# Mutating a nanobody against a Serratia LuxR-type protein

The target was a Serratia protein containing a LuxR-type helix-turn-helix domain, and the binder was a 119-residue nanobody.

Target sequence: MINQKRYRVAVVSPCRFFQAGIWALLNTHSLLRVWHCQKAAEAQWYLDAQPVDVLVMSLHVGQQADLLLALRFIQQVRISFPGVALMVILDDPIPYLVTRLRRLGVRHIVDLGQPLVMWHAQLRQILLGEDSRAGCTLPGCDEETLSMGERQVVEYLIQGMTPAEIAALTRRSIKTISTQKGIAMHKLGIRHYAQLIAIQSVFTDSWLPHDGVQMVGELTPSLWYYC

Starting nanobody: QVQLVESGGGLVQAGGTLKLSCAASGSISSDYYMAWYRQAPGKQRELVASILDSGRTYYADSVKGRFTISKDNAENTLYLRMNSLKPEDTAVYYCKASIFSARIVGTYWGQGTQVTVSS

Backbone model:
Amino acid sequence: MINQKRYRVAVVSPCRFFQAGIWALLNTHSLLRVWHCQKAAEAQWYLDAQPVDVLVMSLHVGQQADLLLALRFIQQVRISFPGVALMVILDDPIPYLVTRLRRLGVRHIVDLGQPLVMWHAQLRQILLGEDSRAGCTLPGCDEETLSMGERQVVEYLIQGMTPAEIAALTRRSIKTISTQKGIAMHKLGIRHYAQLIAIQSVFTDSWLPHDGVQMVGELTPSLWYYC
Amino acid sequence: QVQLVESGGGLVQAGGTLKLSCAASGSISSDYYMAWYRQAPGKQRELVASILDSGRTYYADSVKGRFTISKDNAENTLYLRMNSLKPEDTAVYYCKASIFSARIVGTYWGQGTQVTVSS
Repeated sequence: MINQKRYRVAVVSPCRFFQAGIWALLNTHSLLRVWHCQKAAEAQWYLDAQPVDVLVMSLHVGQQADLLLALRFIQQVRISFPGVALMVILDDPIPYLVTRLRRLGVRHIVDLGQPLVMWHAQLRQILLGEDSRAGCTLPGCDEETLSMGERQVVEYLIQGMTPAEIAALTRRSIKTISTQKGIAMHKLGIRHYAQLIAIQSVFTDSWLPHDGVQMVGELTPSLWYYC
Repeated sequence: QVQLVESGGGLVQAGGTLKLSCAASGSISSDYYMAWYRQAPGKQRELVASILDSGRTYYADSVKGRFTISKDNAENTLYLRMNSLKPEDTAVYYCKASIFSARIVGTYWGQGTQVTVSS
């Protein structure tokens, strides 16, 4: 019996060239119907108006002003549309971010820079309801291993404090602060200060689930550092 | 926090016209959509019409050509003009806003307004 079902795919990306590239890739499959969205509300609009089988979402980590908003949208989709398969494409798969996405229940997290053949394999996996294979998995991190001192250093760095300022404030040596910074960045899988800034809203957020952390009061966007 | 208050429901004869309003209080960003849903007794809540912040609209097939969704950005008010009403349009009509801004992320519902179309 010939299957004539067309899989309905919504693609969310602010970059029109990326949308065209993904559509060209997806258009090699005659069984797909693809919708292109630039913003979360447009994607939600499609999800509310008609059945969607797969949501593909690109996150441009260093250029996305509102990474926390993207993760909150993903959480909404996981809650409101549990039957929709979700693929998240990262231009910079920072291990900390990969772990946070996995905790939201995202099973298909993809490196934008991967070879073309891997794209076809992962598309097949998500359409068939399969888990990502080991060759397609990205490394995560274990933020549970951050010491209290290491976490404190990261929080101050995100606020724009220098190691010297942190040392003075916490009554620790500059050498201790530098060591704690290095260990924390390694544990989070962060190689550059720009990556730390890119994830700051997610790292300081108490609304999204992460290991052992419960929400502590209500925060405004302008007070990302628990003021 | 966004609050939605519907008004304009009531009893109308078949073939008649009603205009529903939904006043939104609070801050609404540039990344949102608003919608009208309805729920008849014993049925699931269904989408009737929706409008993006860009002005693009969607209508359910059952109301296409008879209903018109619009918004007044100056008054933060969503409208549903319902023409050629039928008894099967009888339902509680709900206003919905889905908002995706740094200050507000979520979906908000009004309390509903009853529309009854007599045959």

The site was largely helical, drawing on target residues between Lys39 and Gln50 and between Ala65 and Gln76. Numbering runs sequentially along each chain rather than by an antibody scheme. All structures and changes in binding were computed, not measured. Each variant was made from the best design so far, called the parent sequence.

## Leu52→Arg + Thr107→Pro

Leu52 in CDR2 lay against target Ala41, Glu42 and Trp45, while Thr107 in CDR3 grazed target Gln76. The binder bearing both mutations was predicted to fall far short of the parent sequence, and no reliable pose emerged. Arginine may have been too long and polar for the leucine's place, but proline could also have distorted CDR3.

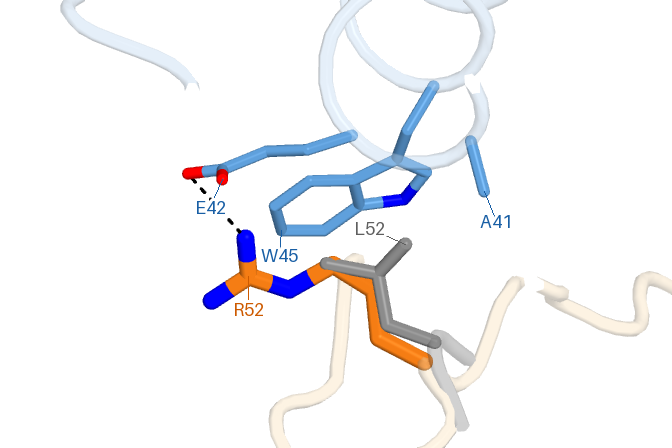
Leu52→Arg beside target Ala41, Glu42 and Trp45, with the old side chain gray, the new one orange and target residues blue. The close-ups each come from a single predicted structure, whose polar contacts are dashed; the text counts only contacts that most of the models share.

## Tyr33→Trp

Tyr33 in CDR1 rested on target Gln44 and Trp45 and hydrogen-bonded to Asp48. For this variant, the computed strength of binding shrank sharply. The complex could not be modelled with confidence, perhaps because the larger indole did not fit against the helix.

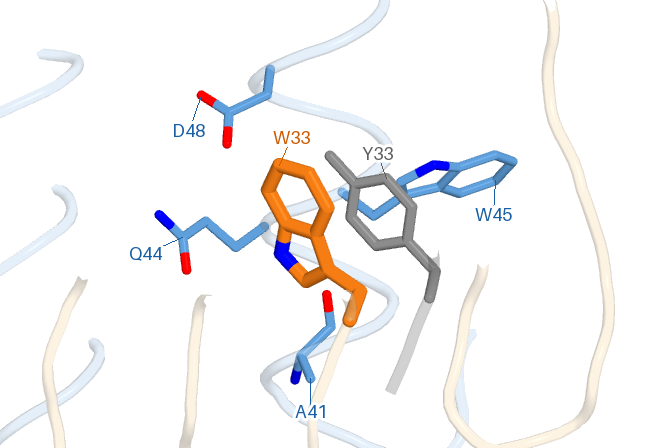
Tyr33→Trp with target Ala41, Gln44, Trp45 and Asp48.

## Tyr58→Leu + Ile99→Val

Tyr58 in CDR2 touched target Trp45 and Ala49, whereas Ile99 in CDR3 had no consistent partner. Predicted affinity after these mutations was essentially unchanged. Leucine kept the contact with Trp45 but not Ala49, suggesting that the tyrosine ring was dispensable. Valine stayed out of the interface.

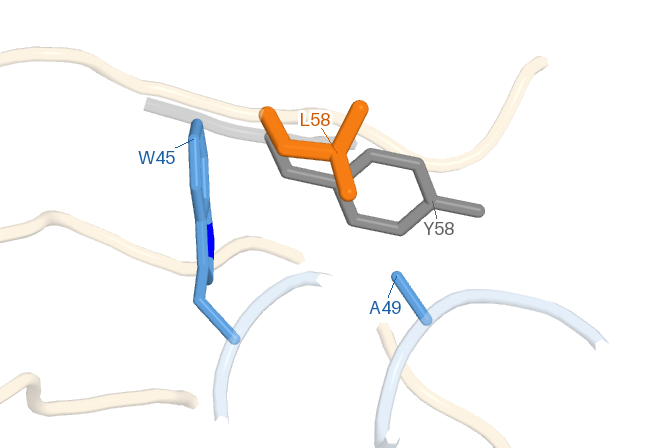
Tyr58→Leu with target Trp45 and Ala49.

## Phe100→Lys

Phe100 in CDR3 nestled among target Ala40, Ala41, Gln44 and Phe73. Where lysine replaced it, modelled affinity plunged, leaving no dependable pose. This mostly nonpolar patch probably could not accept a charge in place of an aromatic ring.

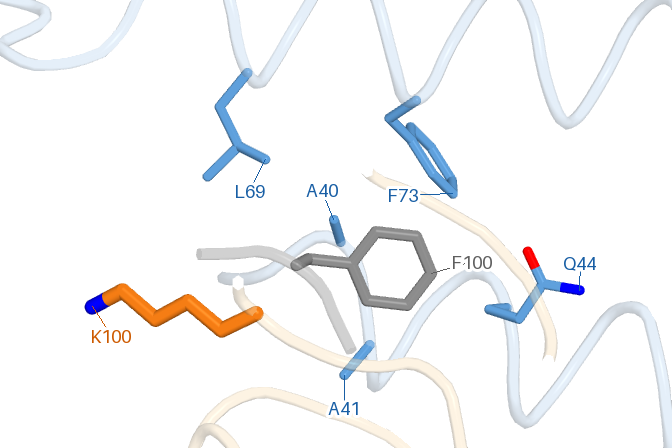
Phe100→Lys, overlaid on the parent pose, with target Ala40, Ala41, Gln44 and Phe73.

## Ser101→Thr + Arg103→Ala

In CDR3, Ser101 brushed target Leu69 and Arg103 made no lasting contact. With both mutations engineered in, the nanobody was expected to be much the same partner. Threonine also only brushed Leu69 and alanine engaged nothing, consistent with peripheral positions.

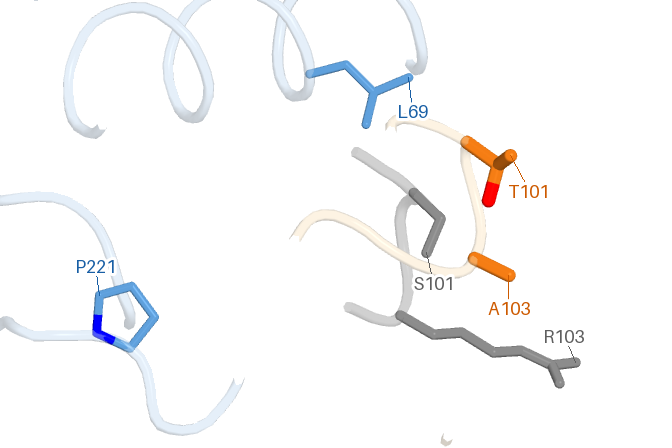
Ser101→Thr + Arg103→Ala with target Leu69 and Pro221.

## Asp31→His

Asp31 in CDR1 leaned on target Lys39 and hydrogen-bonded to the backbone of Ala41. Swapped into the parent sequence, histidine severely impaired predicted binding, and the binder's placement became uncertain. A small carboxylate likely suited this spot, beside a lysine and the exposed amides at the start of a helix.

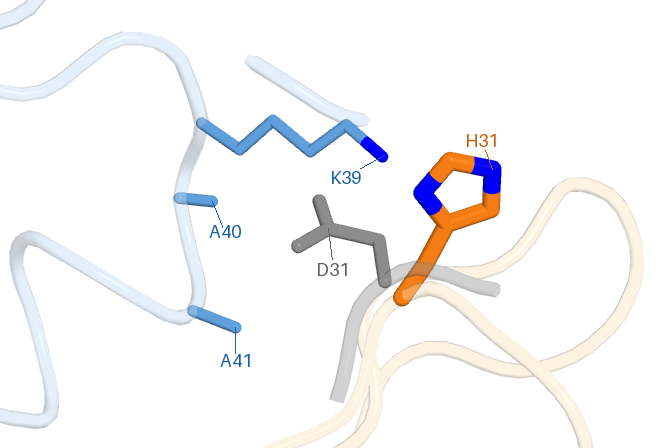
Asp31→His, overlaid on the parent pose, with target Lys39, Ala40 and Ala41.

## Tyr58→Lys

Binder Tyr58, in contact with target Trp45 and Ala49, was next changed alone. The binder bearing lysine outperformed the parent sequence in the prediction and replaced it. Lys58 lay against Trp45, the pose shifted, and framework Leu47 lost its contact with target Ala49. Lysine's methylenes can cover an indole while its charge stays solvated, though the contacts did not clearly explain the gain.

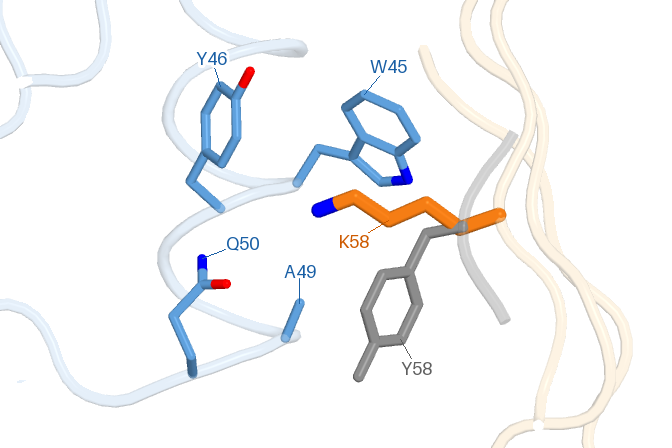
Tyr58→Lys with target Trp45, Tyr46, Ala49 and Gln50.

## Tyr33→Arg + Val105→Phe

Binder Tyr33 engaged target Gln44, Trp45 and Asp48, and Val105 in CDR3 sat against target Arg72. For this variant, predicted binding weakened greatly, with no trustworthy pose. Either the long, charged arginine or the bulky phenylalanine could have disrupted the fit.

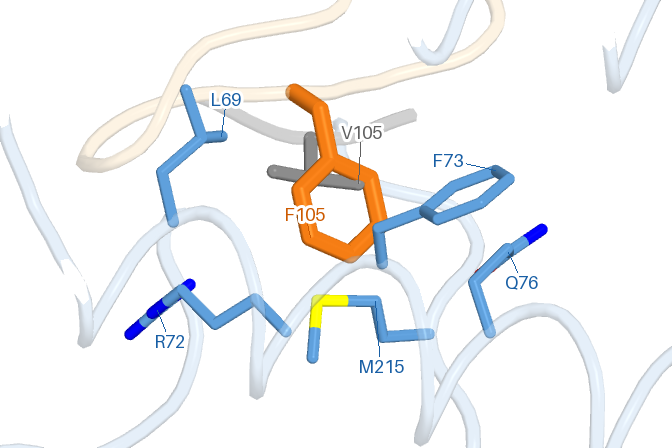
Val105→Phe, overlaid on the parent pose, with target Leu69, Arg72, Phe73 and Gln76.

## Tyr33→Trp + Phe100→Met

Both binder rings met target Gln44, with Tyr33 also reaching Trp45 and Asp48, and Phe100 reaching Ala40, Ala41 and Phe73. Computed affinity after the double mutation was much reduced, and the pose was unresolved. Tryptophan alone had already been damaging, so methionine's effect could not be judged.

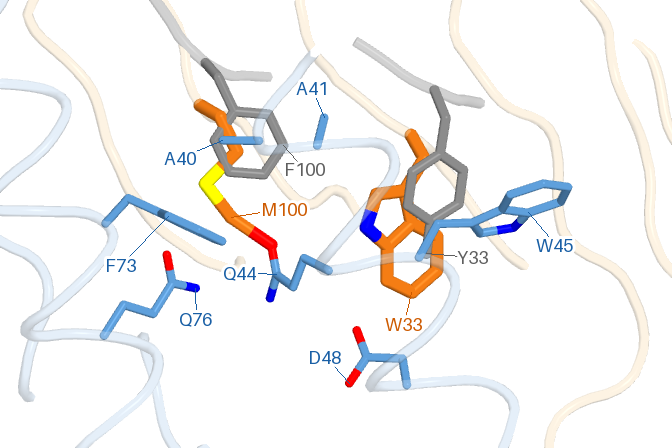
Tyr33→Trp + Phe100→Met with target Ala40, Ala41, Gln44, Trp45, Asp48 and Phe73.

## Asp53→Gly + Arg103→Tyr

Asp53 in CDR2 formed a salt bridge with target Lys39, while binder Arg103 remained unengaged. Where both were mutated, predicted affinity was roughly preserved. The bridge disappeared, Tyr103 skimmed target Arg72, and the backbone of binder Ala102 gained a hydrogen bond to that arginine. Either the bridge mattered little or the new contacts offset its loss.

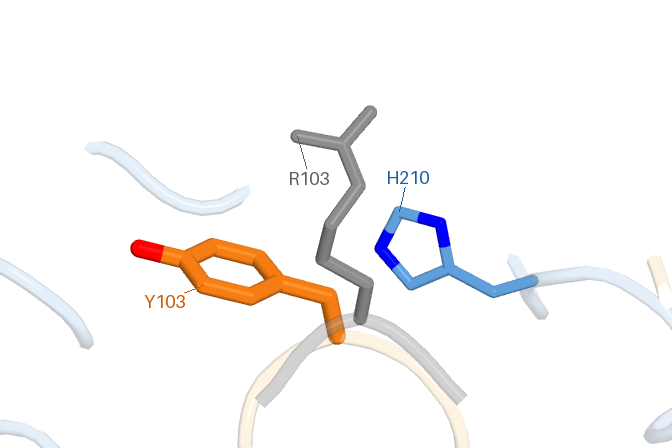
Arg103→Tyr with target His210.

## Ser30→Asp + Tyr33→Leu

In CDR1, Ser30 made a backbone hydrogen bond to target Lys39, and Tyr33 met target Gln44, Trp45 and Asp48. With these mutations, the nanobody was modelled as a tighter partner and became the parent sequence.

Leu33 kept Gln44 and Trp45 but gave up Asp48, and Asp30 had no stable contact. Binder Leu47 regained target Ala49, and binder Lys58 reached target Tyr46. The smaller leucine may have let the surfaces settle together, although its contribution was not isolated.

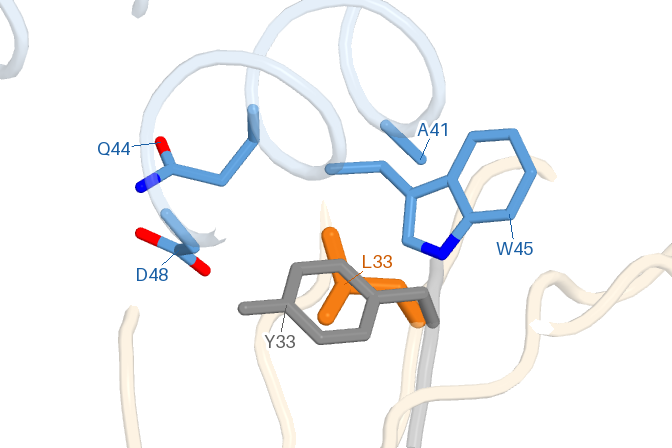
Tyr33→Leu with target Ala41, Gln44, Trp45 and Asp48.

## Leu33→Ile + Asp53→Val

Binder Leu33 rested on target Gln44 and Trp45, and binder Asp53 paired with target Lys39. Introduced together, the mutations badly impaired computed binding and left no convincing pose. Since losing the salt bridge had been tolerated with glycine, β-branching at either position was a plausible cause.

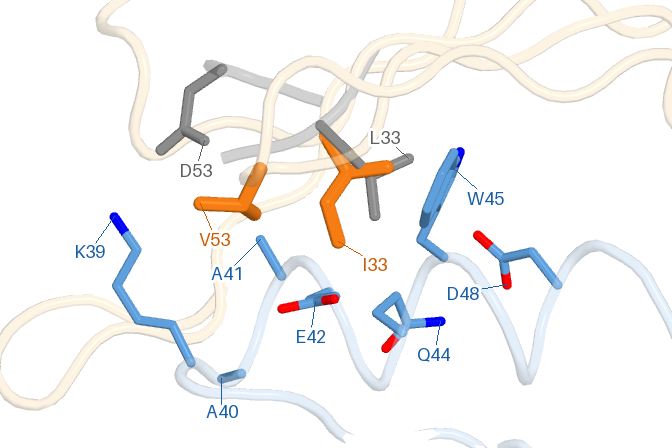
Leu33→Ile + Asp53→Val, overlaid on the parent pose, with target Lys39, Gln44, Trp45 and their neighbours.

## Thr57→Val + Arg103→Phe

Thr57 in CDR2 lightly touched target Trp45, and binder Arg103 had no regular partner. The binder bearing this pair was predicted to underperform the parent sequence. Valine kept the light touch and phenylalanine found no partner, so the contacts left the decline unexplained.

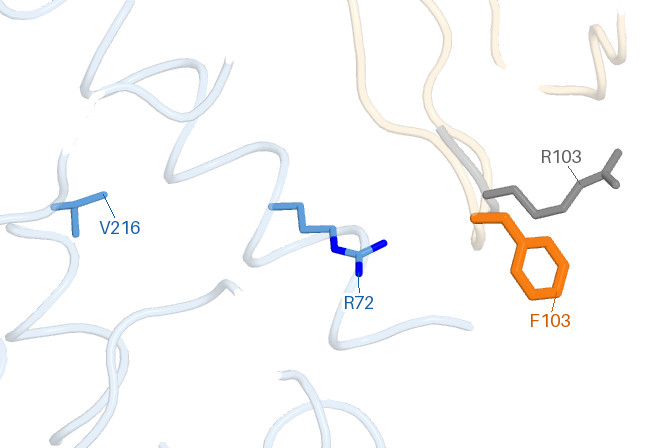
Arg103→Phe with target Arg72 and Val216.

## Asp31→Tyr

Binder Asp31 now lay against target Lys39 and Ala41 and hydrogen-bonded to the backbone of Ala40 and Ala41. For the tyrosine variant, the modelled strength of binding fell steeply, and no pose could be assigned with confidence. As with histidine, a ring probably fitted poorly where the compact carboxylate had met the start of the helix.

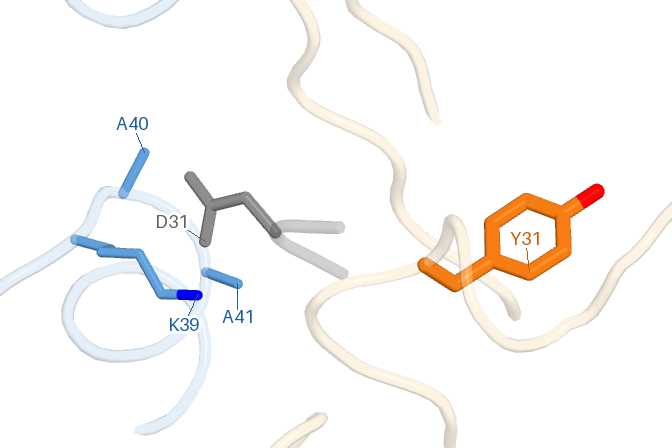
Asp31→Tyr, overlaid on the parent pose, with target Lys39, Ala40 and Ala41.

## Arg103→Ala + Gly106→Ala

In CDR3, Arg103 was still unengaged and Gly106 grazed target Gln76. Predicted affinity after the two alanine mutations improved, and this variant became the parent sequence.

The pose shifted. Binder Ala102 met target Ala65 and hydrogen-bonded through its backbone to Arg72, while binder Val105 gained target Phe73. Binder Asp31 lost its packing against target Ala41 and its hydrogen bonds to the Ala40 and Ala41 backbone. Ala103 only brushed Arg72 and Ala106 made no persistent contact, so the benefit probably came from reseating the loop. Arg103→Ala had appeared in a neutral pair earlier, which hinted at a role for Ala106 without proving it.

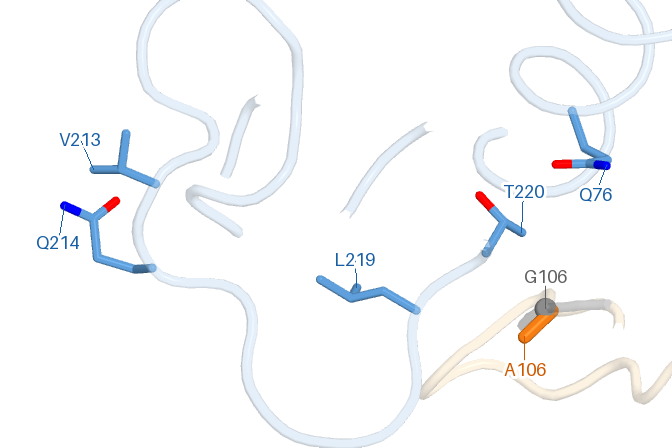
Gly106→Ala with target Gln76, Val213, Gln214, Leu219 and Thr220.

## Ala102→Met + Ala106→Asn

Binder Ala102 sat against target Ala65 with its backbone bonded to target Arg72, while binder Ala106 had no regular partner. Where both were mutated, computed affinity dropped far below that of the parent sequence. Met102 lost both interactions and only skimmed target Asp66 and Leu69, and Asn106 grazed target Gly217 and Leu219. Binder Ala103 picked up target Leu68, and binder Val105 traded target Gln76 for Leu69. Either larger side chain may have nudged CDR3 out of its seat.

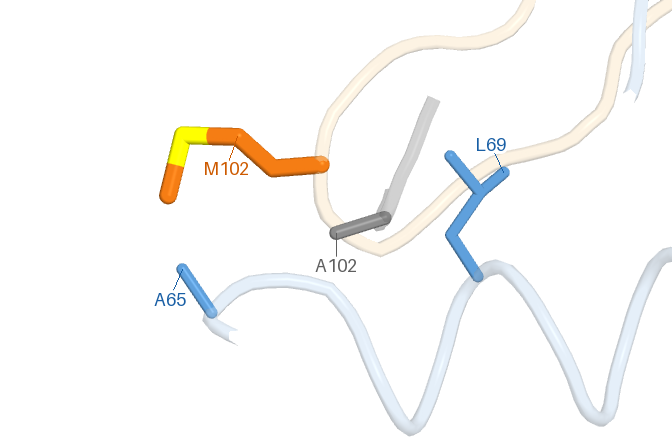
Ala102→Met with target Ala65 and Leu69.

## Ser30→Asp + Tyr33→Leu + Tyr58→Lys + Arg103→Ala + Gly106→Ala

The best design carried these five mutations. It was predicted to bind far better than the starting nanobody, with a confidently modelled interface.

Final nanobody: QVQLVESGGGLVQAGGTLKLSCAASGSISDDYLMAWYRQAPGKQRELVASILDSGRTKYADSVKGRFTISKDNAENTLYLRMNSLKPEDTAVYYCKASIFSAAIVATYWGQGTQVTVSS

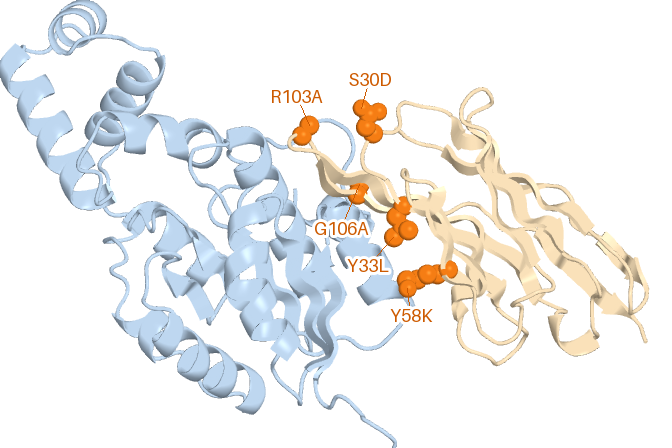
The whole final complex, with the target pale blue, the binder pale orange and the side chains that differ from the start as orange spheres.

## What this target wants from a binder

The predictions favored a binder that surrounded target Trp45, with Leu33, Leu52, Arg56 and Lys58 lying against it and Ser50 supplying a hydrogen bond. Lysine was preferred to tyrosine at position 58, the only gain traced to a single mutation. Binder Phe100 covered the mostly nonpolar patch of target Ala40, Ala41, Gln44 and Phe73. Around this core, binder Asp53, Arg56 and Lys96 paired with target Lys39, Glu42 and Asp48 respectively, although the first bridge appeared replaceable. The models also favored aspartate at binder position 31, beside target Lys39, and compact CDR3 residues at 102, 103, 105 and 106, near the helix bearing target Arg72.

The clearest things to avoid were histidine or tyrosine at binder position 31, tryptophan at 33 and lysine at 100, each predicted to be very damaging alone. Arginine at 33 or 52, β-branching at 33 or 53, larger side chains at 102, 105 or 106, and proline at 107 were also suspect, but were tested only in pairs.